Engineer: The target is a bacteriophage protein with this sequence: MVEINLTIDEIKAHLNLDHDLDDELLEAYKVATLEVCQKHIGKTFGEEETEKTIPFTPAIKIGCLMYIAYLYTNREAVTDLANLKPAPMTISALWEVYREPCAY

The starting design is a 79-residue minibinder: SLFMKRLKRFLKKYNINFSAELVKEAFKELYPESKASGMESKAQELLANYLAELTGLPTEEVFQEGLEVAKQFEKEMNQ

The predicted pose of the binder on its target:
Amino acid sequence: MVEINLTIDEIKAHLNLDHDLDDELLEAYKVATLEVCQKHIGKTFGEEETEKTIPFTPAIKIGCLMYIAYLYTNREAVTDLANLKPAPMTISALWEVYREPCAY
Amino acid sequence: SLFMKRLKRFLKKYNINFSAELVKEAFKELYPESKASGMESKAQELLANYLAELTGLPTEEVFQEGLEVAKQFEKEMNQ
């Protein structure tokens, strides 16, 4: 199991949250965001870059933090994490550098 | 460092809510990647585009400001 270097405290710092009331929601947003990110890149997170895996880099982390903030800001309208909208283009552009065309 | 001062100024000007330390770590990952992927002549531009995308409104002015930050980063990495 690969540990993802993205903590709830980091997420809360990014959102300027000074309470713990939404920690469970933020954990759910973190999980969903990592899935959306991996789907966009076309690889899963791993310890090294291979054809199928990519490390969770600081640049990817920044994009994930932006997507989590997008979800949190719009949490009233985002009620079903299984049916998330695509990331806004400005956020997905941060992940695009890691995207490779895939013939699989 | 002069790079960090310029980066902090950029992040503040565009209200980017990330620490300069985190963005620097992203630069350290992106910079070698750009040189290794055959984009070595455009490494500064890749970093500048990354900064511009963080603002949410990557205008030419924002890109040029980010380019100055990227140039200083490269200068310090080569010293």

Where do they meet?

Analyst: A binder loop lies against target H14, binder helix 2 runs past target P58, A59 and I62, and binder helix 3 covers target A93, L94 and V97. The site is mostly helical and nonpolar. All structures here are computed, and effects on binding are estimated from those models rather than measured.

Engineer: I'll call the best design so far the parent. Its loop residue F18 rests against target H14, I62, L65 and M66. What does F18V do?

Analyst: It underperforms the parent in silico. No reliable bound arrangement emerges, but valine may be too short to cover that patch.

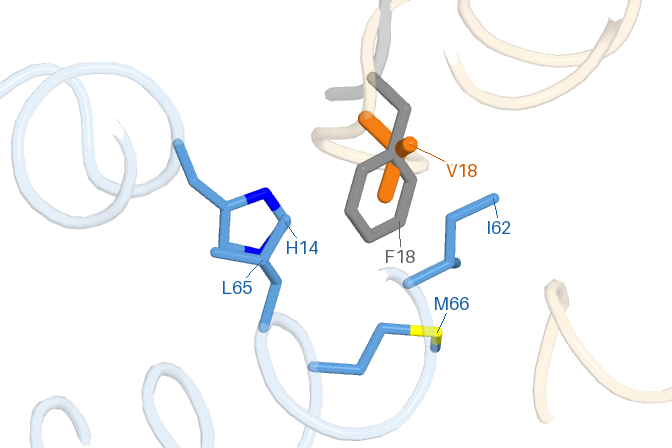
Binder edit F18V, with the old side chain gray, the new one orange, and target H14, I62, L65 and M66 blue. In every panel, a dashed line is a polar contact in that particular model; the text goes by what most predictions agree on, which may be fewer bonds.

Engineer: And F18Y, at the ring touching those same four target residues?

Analyst: That edit is expected to hurt, and the binder's placement is uncertain. Tyrosine adds a hydroxyl, which may be costly to bury in mostly nonpolar surroundings.

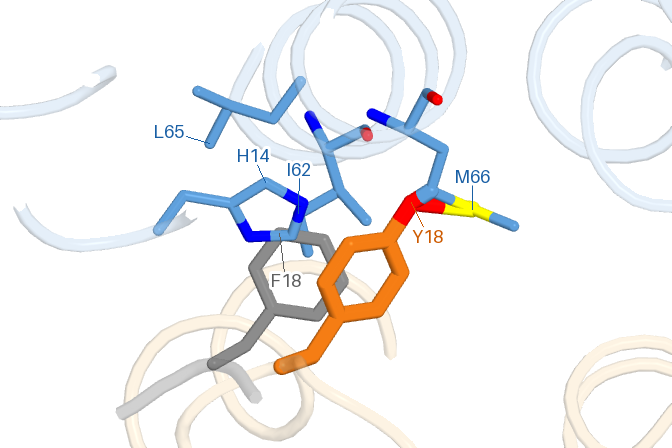
Binder edit F18Y beside target H14, I62, L65 and M66.

Engineer: In binder helix 2, E25 touches target P58, while A26 touches target P58 and A59. What about E25I with A26W?

Analyst: The pair underperforms in silico, without a dependable pose. Tryptophan could be too bulky where alanine sits close to the target, though the two edits aren't separated.

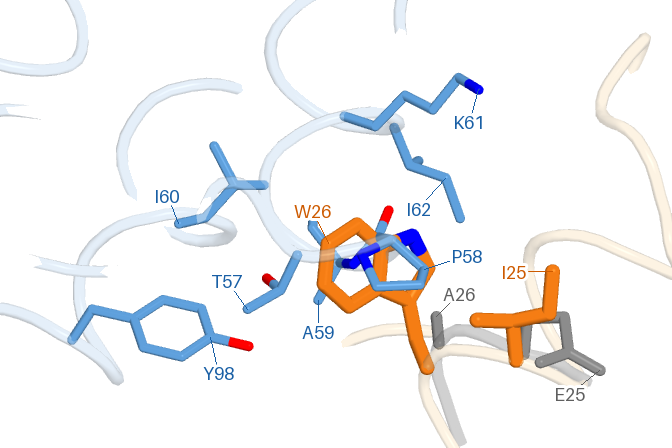
Binder edits A26W and E25I, laid onto the parent's pose, near target P58, A59 and I62.

Engineer: Suppose F18L comes with E29V. Binder F18 covers the patch around target L65, and binder E29 leans on target P58.

Analyst: This variant is expected to hurt binding, and its contacts can't be assigned with confidence. Leucine might fit the patch poorly, or valine might lack glutamate's reach and weaken helix 2.

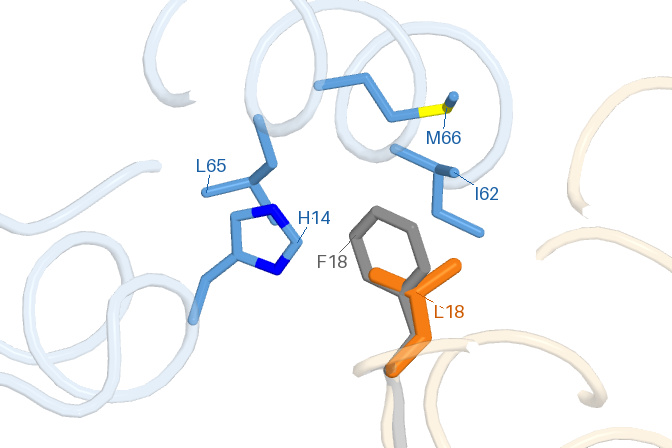
Binder edit F18L, laid onto the parent's pose, with target H14, I62, L65 and M66.

Engineer: Binder L22 contacts target I62, a turn from where binder E25 meets target P58. How do L22N and E25L fare?

Analyst: They underperform in silico, and the prediction settles on no clear complex. A polar asparagine plausibly gives up a hydrophobic contact that leucine one turn away can't replace.

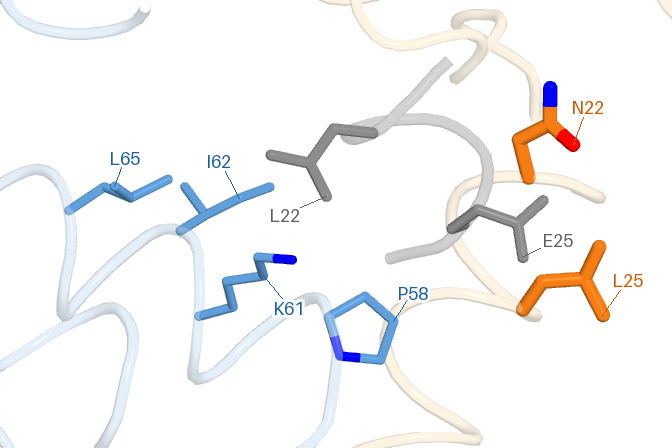
Binder edits L22N and E25L, laid onto the parent's pose, near target P58, K61, I62 and L65.

Engineer: What about E25K with L30S? Binder E25 lies on target P58, and binder L30 on target A59 and Y98.

Analyst: Together they are expected to hurt. The pose is unreliable, but small, polar serine would probably leave a gap where leucine was. The charge reversal may also contribute.

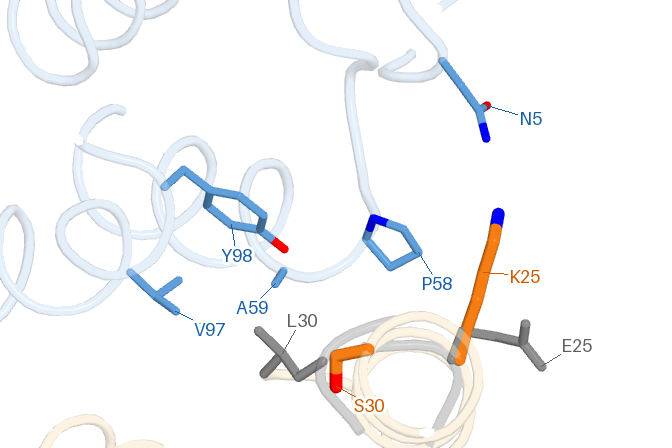
Binder edits L30S and E25K, laid onto the parent's pose, near target P58, A59 and Y98.

Engineer: Take L30F with E53Y. Binder L30 meets target A59 and Y98, while E53, in binder helix 3, meets target A93 and L94.

Analyst: The parent outperforms this variant in silico. No trustworthy placement is found. Either new ring could crowd the interface, and I can't say which matters.

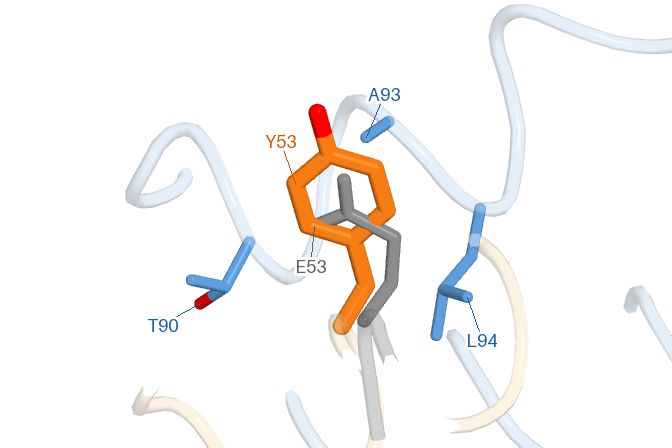
Binder edit E53Y with target T90, A93 and L94.

Engineer: And L30K with Y50F? Binder L30 has those same contacts. Binder Y50 hydrogen-bonds to the backbone of target A59 and lies against target A59, I62 and L94.

Analyst: The combination is expected to hurt, and it leaves the docking unresolved. Phenylalanine can't make that hydrogen bond, but burying lysine's charge could explain the result just as well.

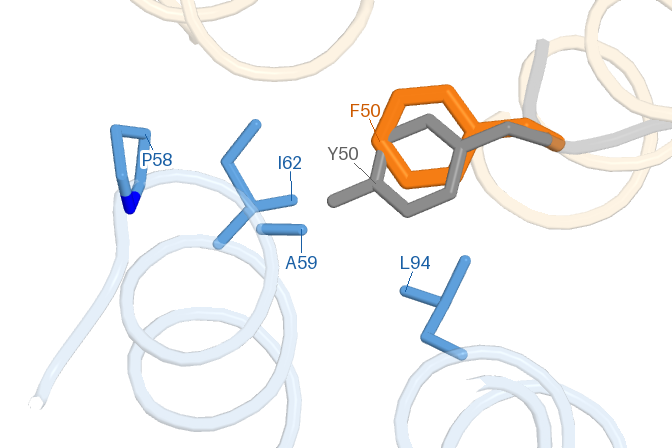
Binder edit Y50F with target P58, A59, I62 and L94.

Engineer: Farther along helix 2, binder E33 sits near target E49, and binder S37 has no steady partner. What happens with E33R and S37K?

Analyst: This variant outperforms the parent by a wide margin in silico, and both edits carry forward. Binder R33 forms a salt bridge with target E49 and rests on target Y98, while binder K37 only grazes target V97 and R99. Turning repulsion between two acids into attraction is the likeliest reason, although neither edit appears alone.

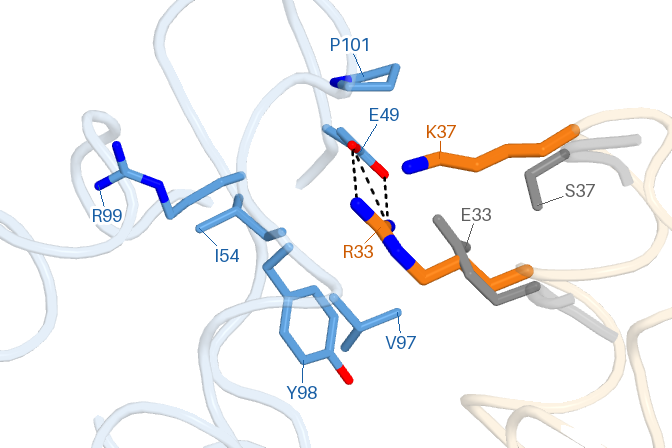
Binder edits E33R and S37K near target E49, V97, Y98 and R99.

Engineer: On that parent, consider F18I with Y50I. Binder F18 touches target H14, I62, L65 and M66, and binder Y50 touches target A59, I62 and L94.

Analyst: The pair is expected to help, and this variant becomes the parent. Binder I18 keeps target H14 and L65, while binder I50 meets target M66 and L94, giving up tyrosine's hydrogen bond. Binder N17 trades its hydrogen bond to the target H14 backbone for bonds to target N16 and the A13 backbone. Binder L46 loses target V97, and binder E53 loses target A93.

The two smaller side chains may let the binder settle differently. Since valine and leucine at position 18 appear in weaker variants of the earlier parent, the fit there probably depends on both shape and surroundings.

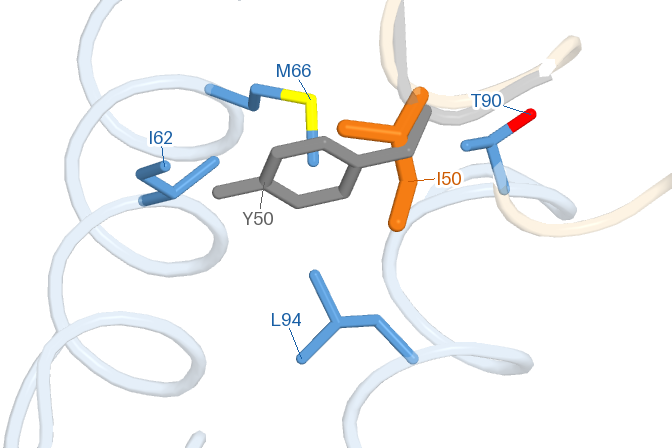
Binder edit Y50I, with the old binder laid onto the new pose, near target I62, M66, T90 and L94.

Engineer: Binder L30 now sits among target A59, L94, V97 and Y98, and binder E53 touches target M66 and T90. What about L30E with E53K?

Analyst: It underperforms badly in silico, with no credible pose. I suspect the cost of putting a carboxylate in a hydrophobic cluster. Every variant replacing binder L30 has lost ground, though each carries a second edit.

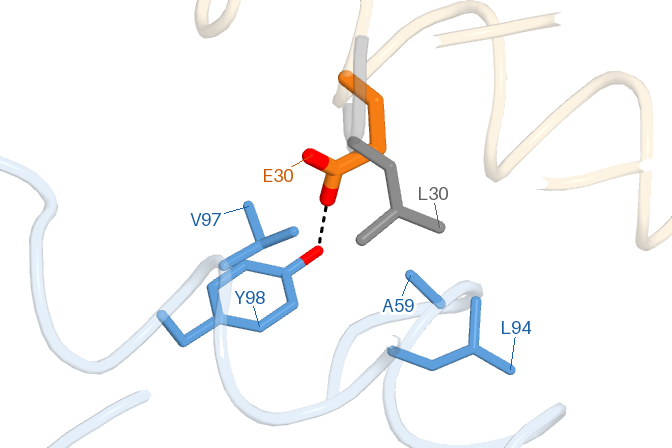
Binder edit L30E among target A59, L94, V97 and Y98.

Engineer: How about L22Y with A26D? Binder L22 contacts target P58, K61 and I62, and binder A26 faces target P58 and A59.

Analyst: They are expected to hurt a great deal, and the complex is poorly defined. Tyrosine may be too large, and aspartate would bring a charge into a tight nonpolar spot.

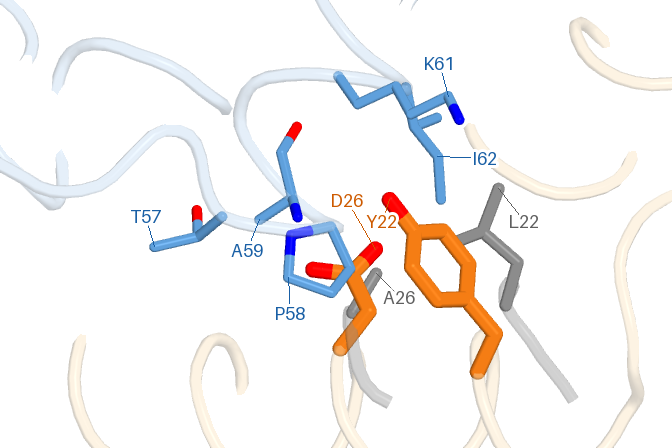
Binder edits A26D and L22Y near target P58, A59, K61 and I62.

Engineer: In helix 3, binder L46 touches target A93, and binder E53 touches target M66 and T90. What do L46F and E53M give?

Analyst: They roughly tie with the parent in silico and aren't kept. Binder F46 reaches target A93, L94 and V97, and binder M53 reaches target M66, P88, T90 and I91. However, binder L30 loses target V97 and binder N49 loses target T90, so gains and losses may cancel.

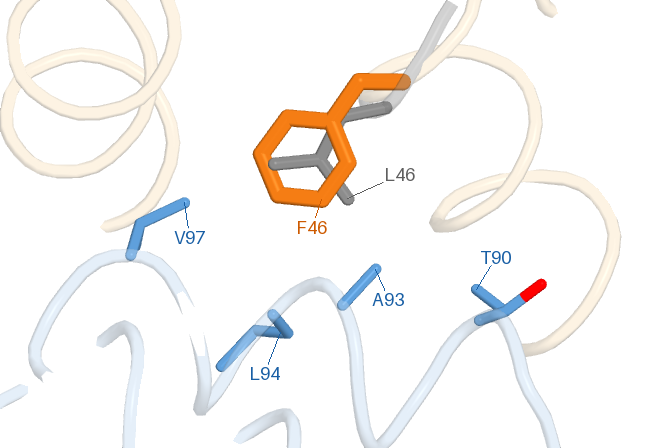
Binder edit L46F with target T90, A93, L94 and V97.

Engineer: Binder S34, in helix 2, just brushes target V97. What does S34M do?

Analyst: It outperforms the parent in silico and carries forward. Binder M34 now packs against target V97. The longer, flexible, nonpolar side chain probably fills space that serine leaves open, and here the gain belongs to a single edit, even though binder E53 loses target T90.

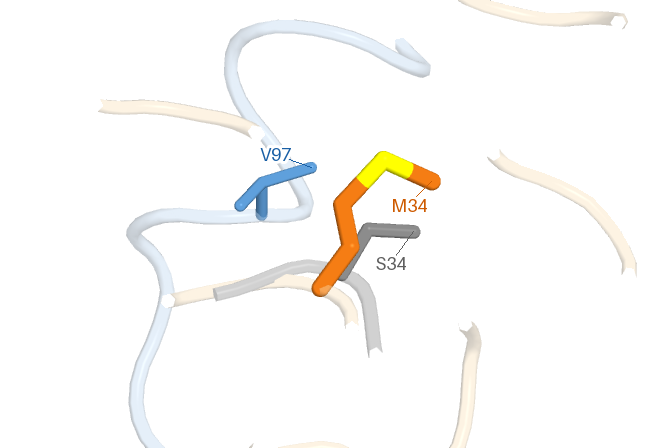
Binder edit S34M beside target V97.

Engineer: What about E53F with Q72D? Binder E53 rests on target M66, and Q72, in binder helix 4, makes no lasting contact.

Analyst: Little change is expected, so the parent stays. Binder F53 touches target M66, P88, T90 and I91, while binder D72 finds no steady partner. As with methionine at position 53, the added contacts bring no clear gain, and the contacts don't show why.

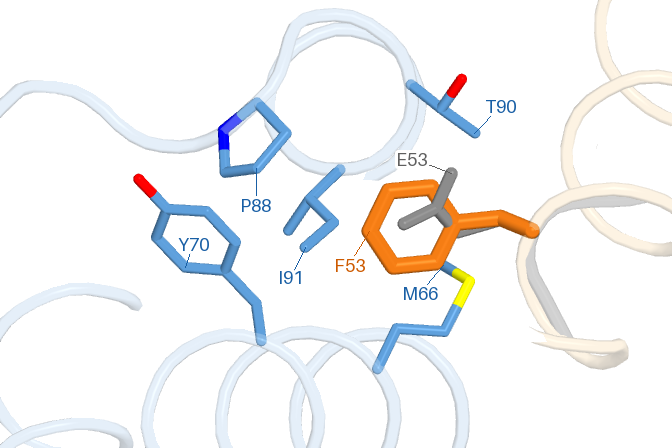
Binder edit E53F near target M66, P88, T90 and I91.

Engineer: Consider V23K with R33F. Binder V23 skims target I62, while binder R33 pairs with target E49 and lies along target V97 and Y98.

Analyst: This variant underperforms sharply in silico and can't be placed reliably. Phenylalanine can't form the salt bridge, which fits the idea that charge matters there, but the new lysine could also disturb the binder.

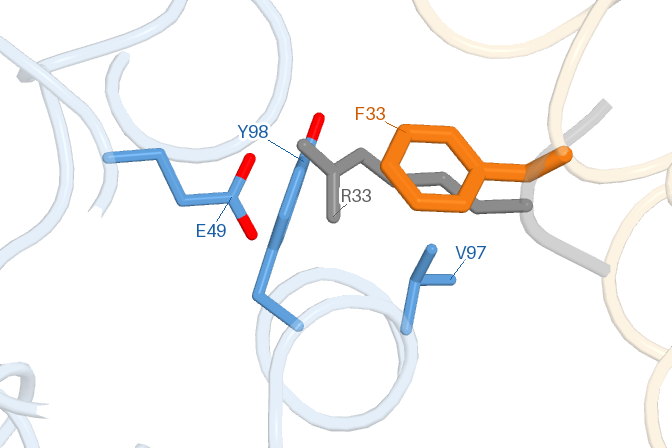
Binder edit R33F with target E49, V97 and Y98.

Engineer: And L22G with L54T? Binder L22 covers target P58, K61 and I62, and binder L54 touches target M66.

Analyst: These are expected to hurt severely. Binder G22 makes only glancing contact with target P58 and I62, although binder T54 retains target M66. Binder L46 also loses target L94, and binder I50 loses target M66. Glycine removes a side chain and may loosen helix 2, while threonine could unsettle helix 3.

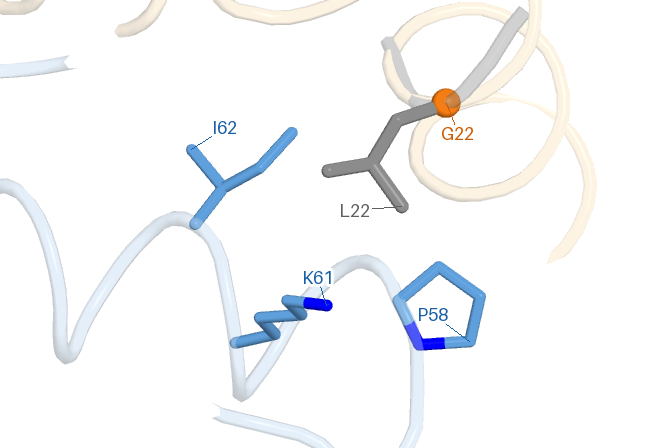
Binder edit L22G with target P58, K61 and I62.

Engineer: In this parent, binder L46 lies against target A93 and L94. How does L46V fare?

Analyst: It underperforms in silico. Binder V46 has no stable contact with the target, probably because valine is too short. Binder E53 regains target T90, which apparently doesn't compensate.

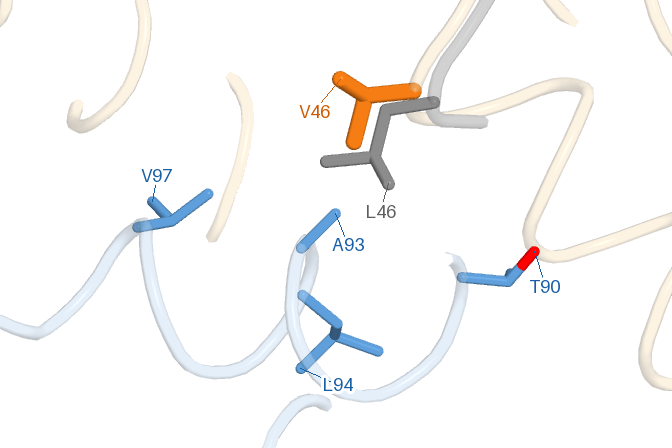
Binder edit L46V with target T90, A93, L94 and V97.

Engineer: What about L22I, where the binder's leucine meets target P58, K61 and I62?

Analyst: It comes out about level in silico and isn't adopted. Binder I22 touches only target I62, suggesting that a similarly sized hydrophobic side chain holding that contact is enough.

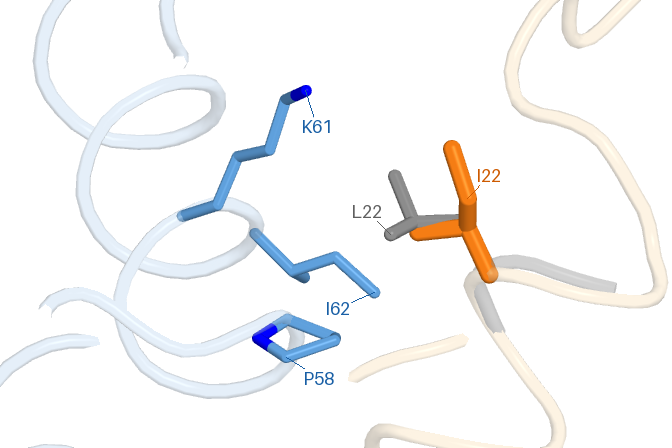
Binder edit L22I with target P58, K61 and I62.

Engineer: Which design is best overall?

Analyst: The one carrying F18I, E33R, S34M, S37K and Y50I. It far outperforms the start in silico, with a confidently predicted interface. Its sequence is: SLFMKRLKRFLKKYNINISAELVKEAFKELYPRMKAKGMESKAQELLANILAELTGLPTEEVFQEGLEVAKQFEKEMNQ

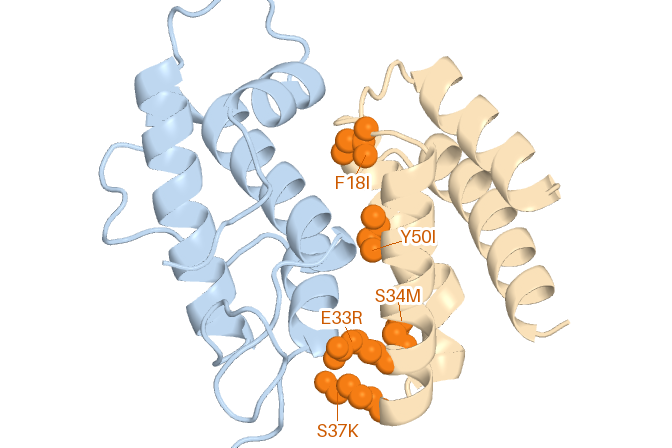
The whole final complex, with the target pale blue, the binder pale orange, and side chains that differ from the start as orange spheres.

Engineer: So what does this target want from a binder?

Analyst: The predictions favor an aliphatic face with positive charge at one end. On binder helix 2, they favor leucine or isoleucine at 22 against target I62, a small alanine at 26 beside target P58 and A59, leucine at 30 among target A59, L94, V97 and Y98, and methionine at 34 reaching target V97. Binder position 46 needs enough length to reach target A93 and L94, and isoleucines at binder 18 and 50 are favored as a pair, covering target H14, L65, M66 and L94.

Around that face, the modelled binder R33 pairs with target E49. Binder K37 hydrogen-bonds to the backbone of target E96 and R99, binder E29 to target T57 and Y98, and binder N17 to target A13 and N16.

The predictions argue against an acid facing target E49, shortening binder 22 or 46, and putting charge or large rings at binder 26 or 30, though much of that evidence comes from paired edits. Extra hydrophobic bulk at binder 53 shows no predicted advantage.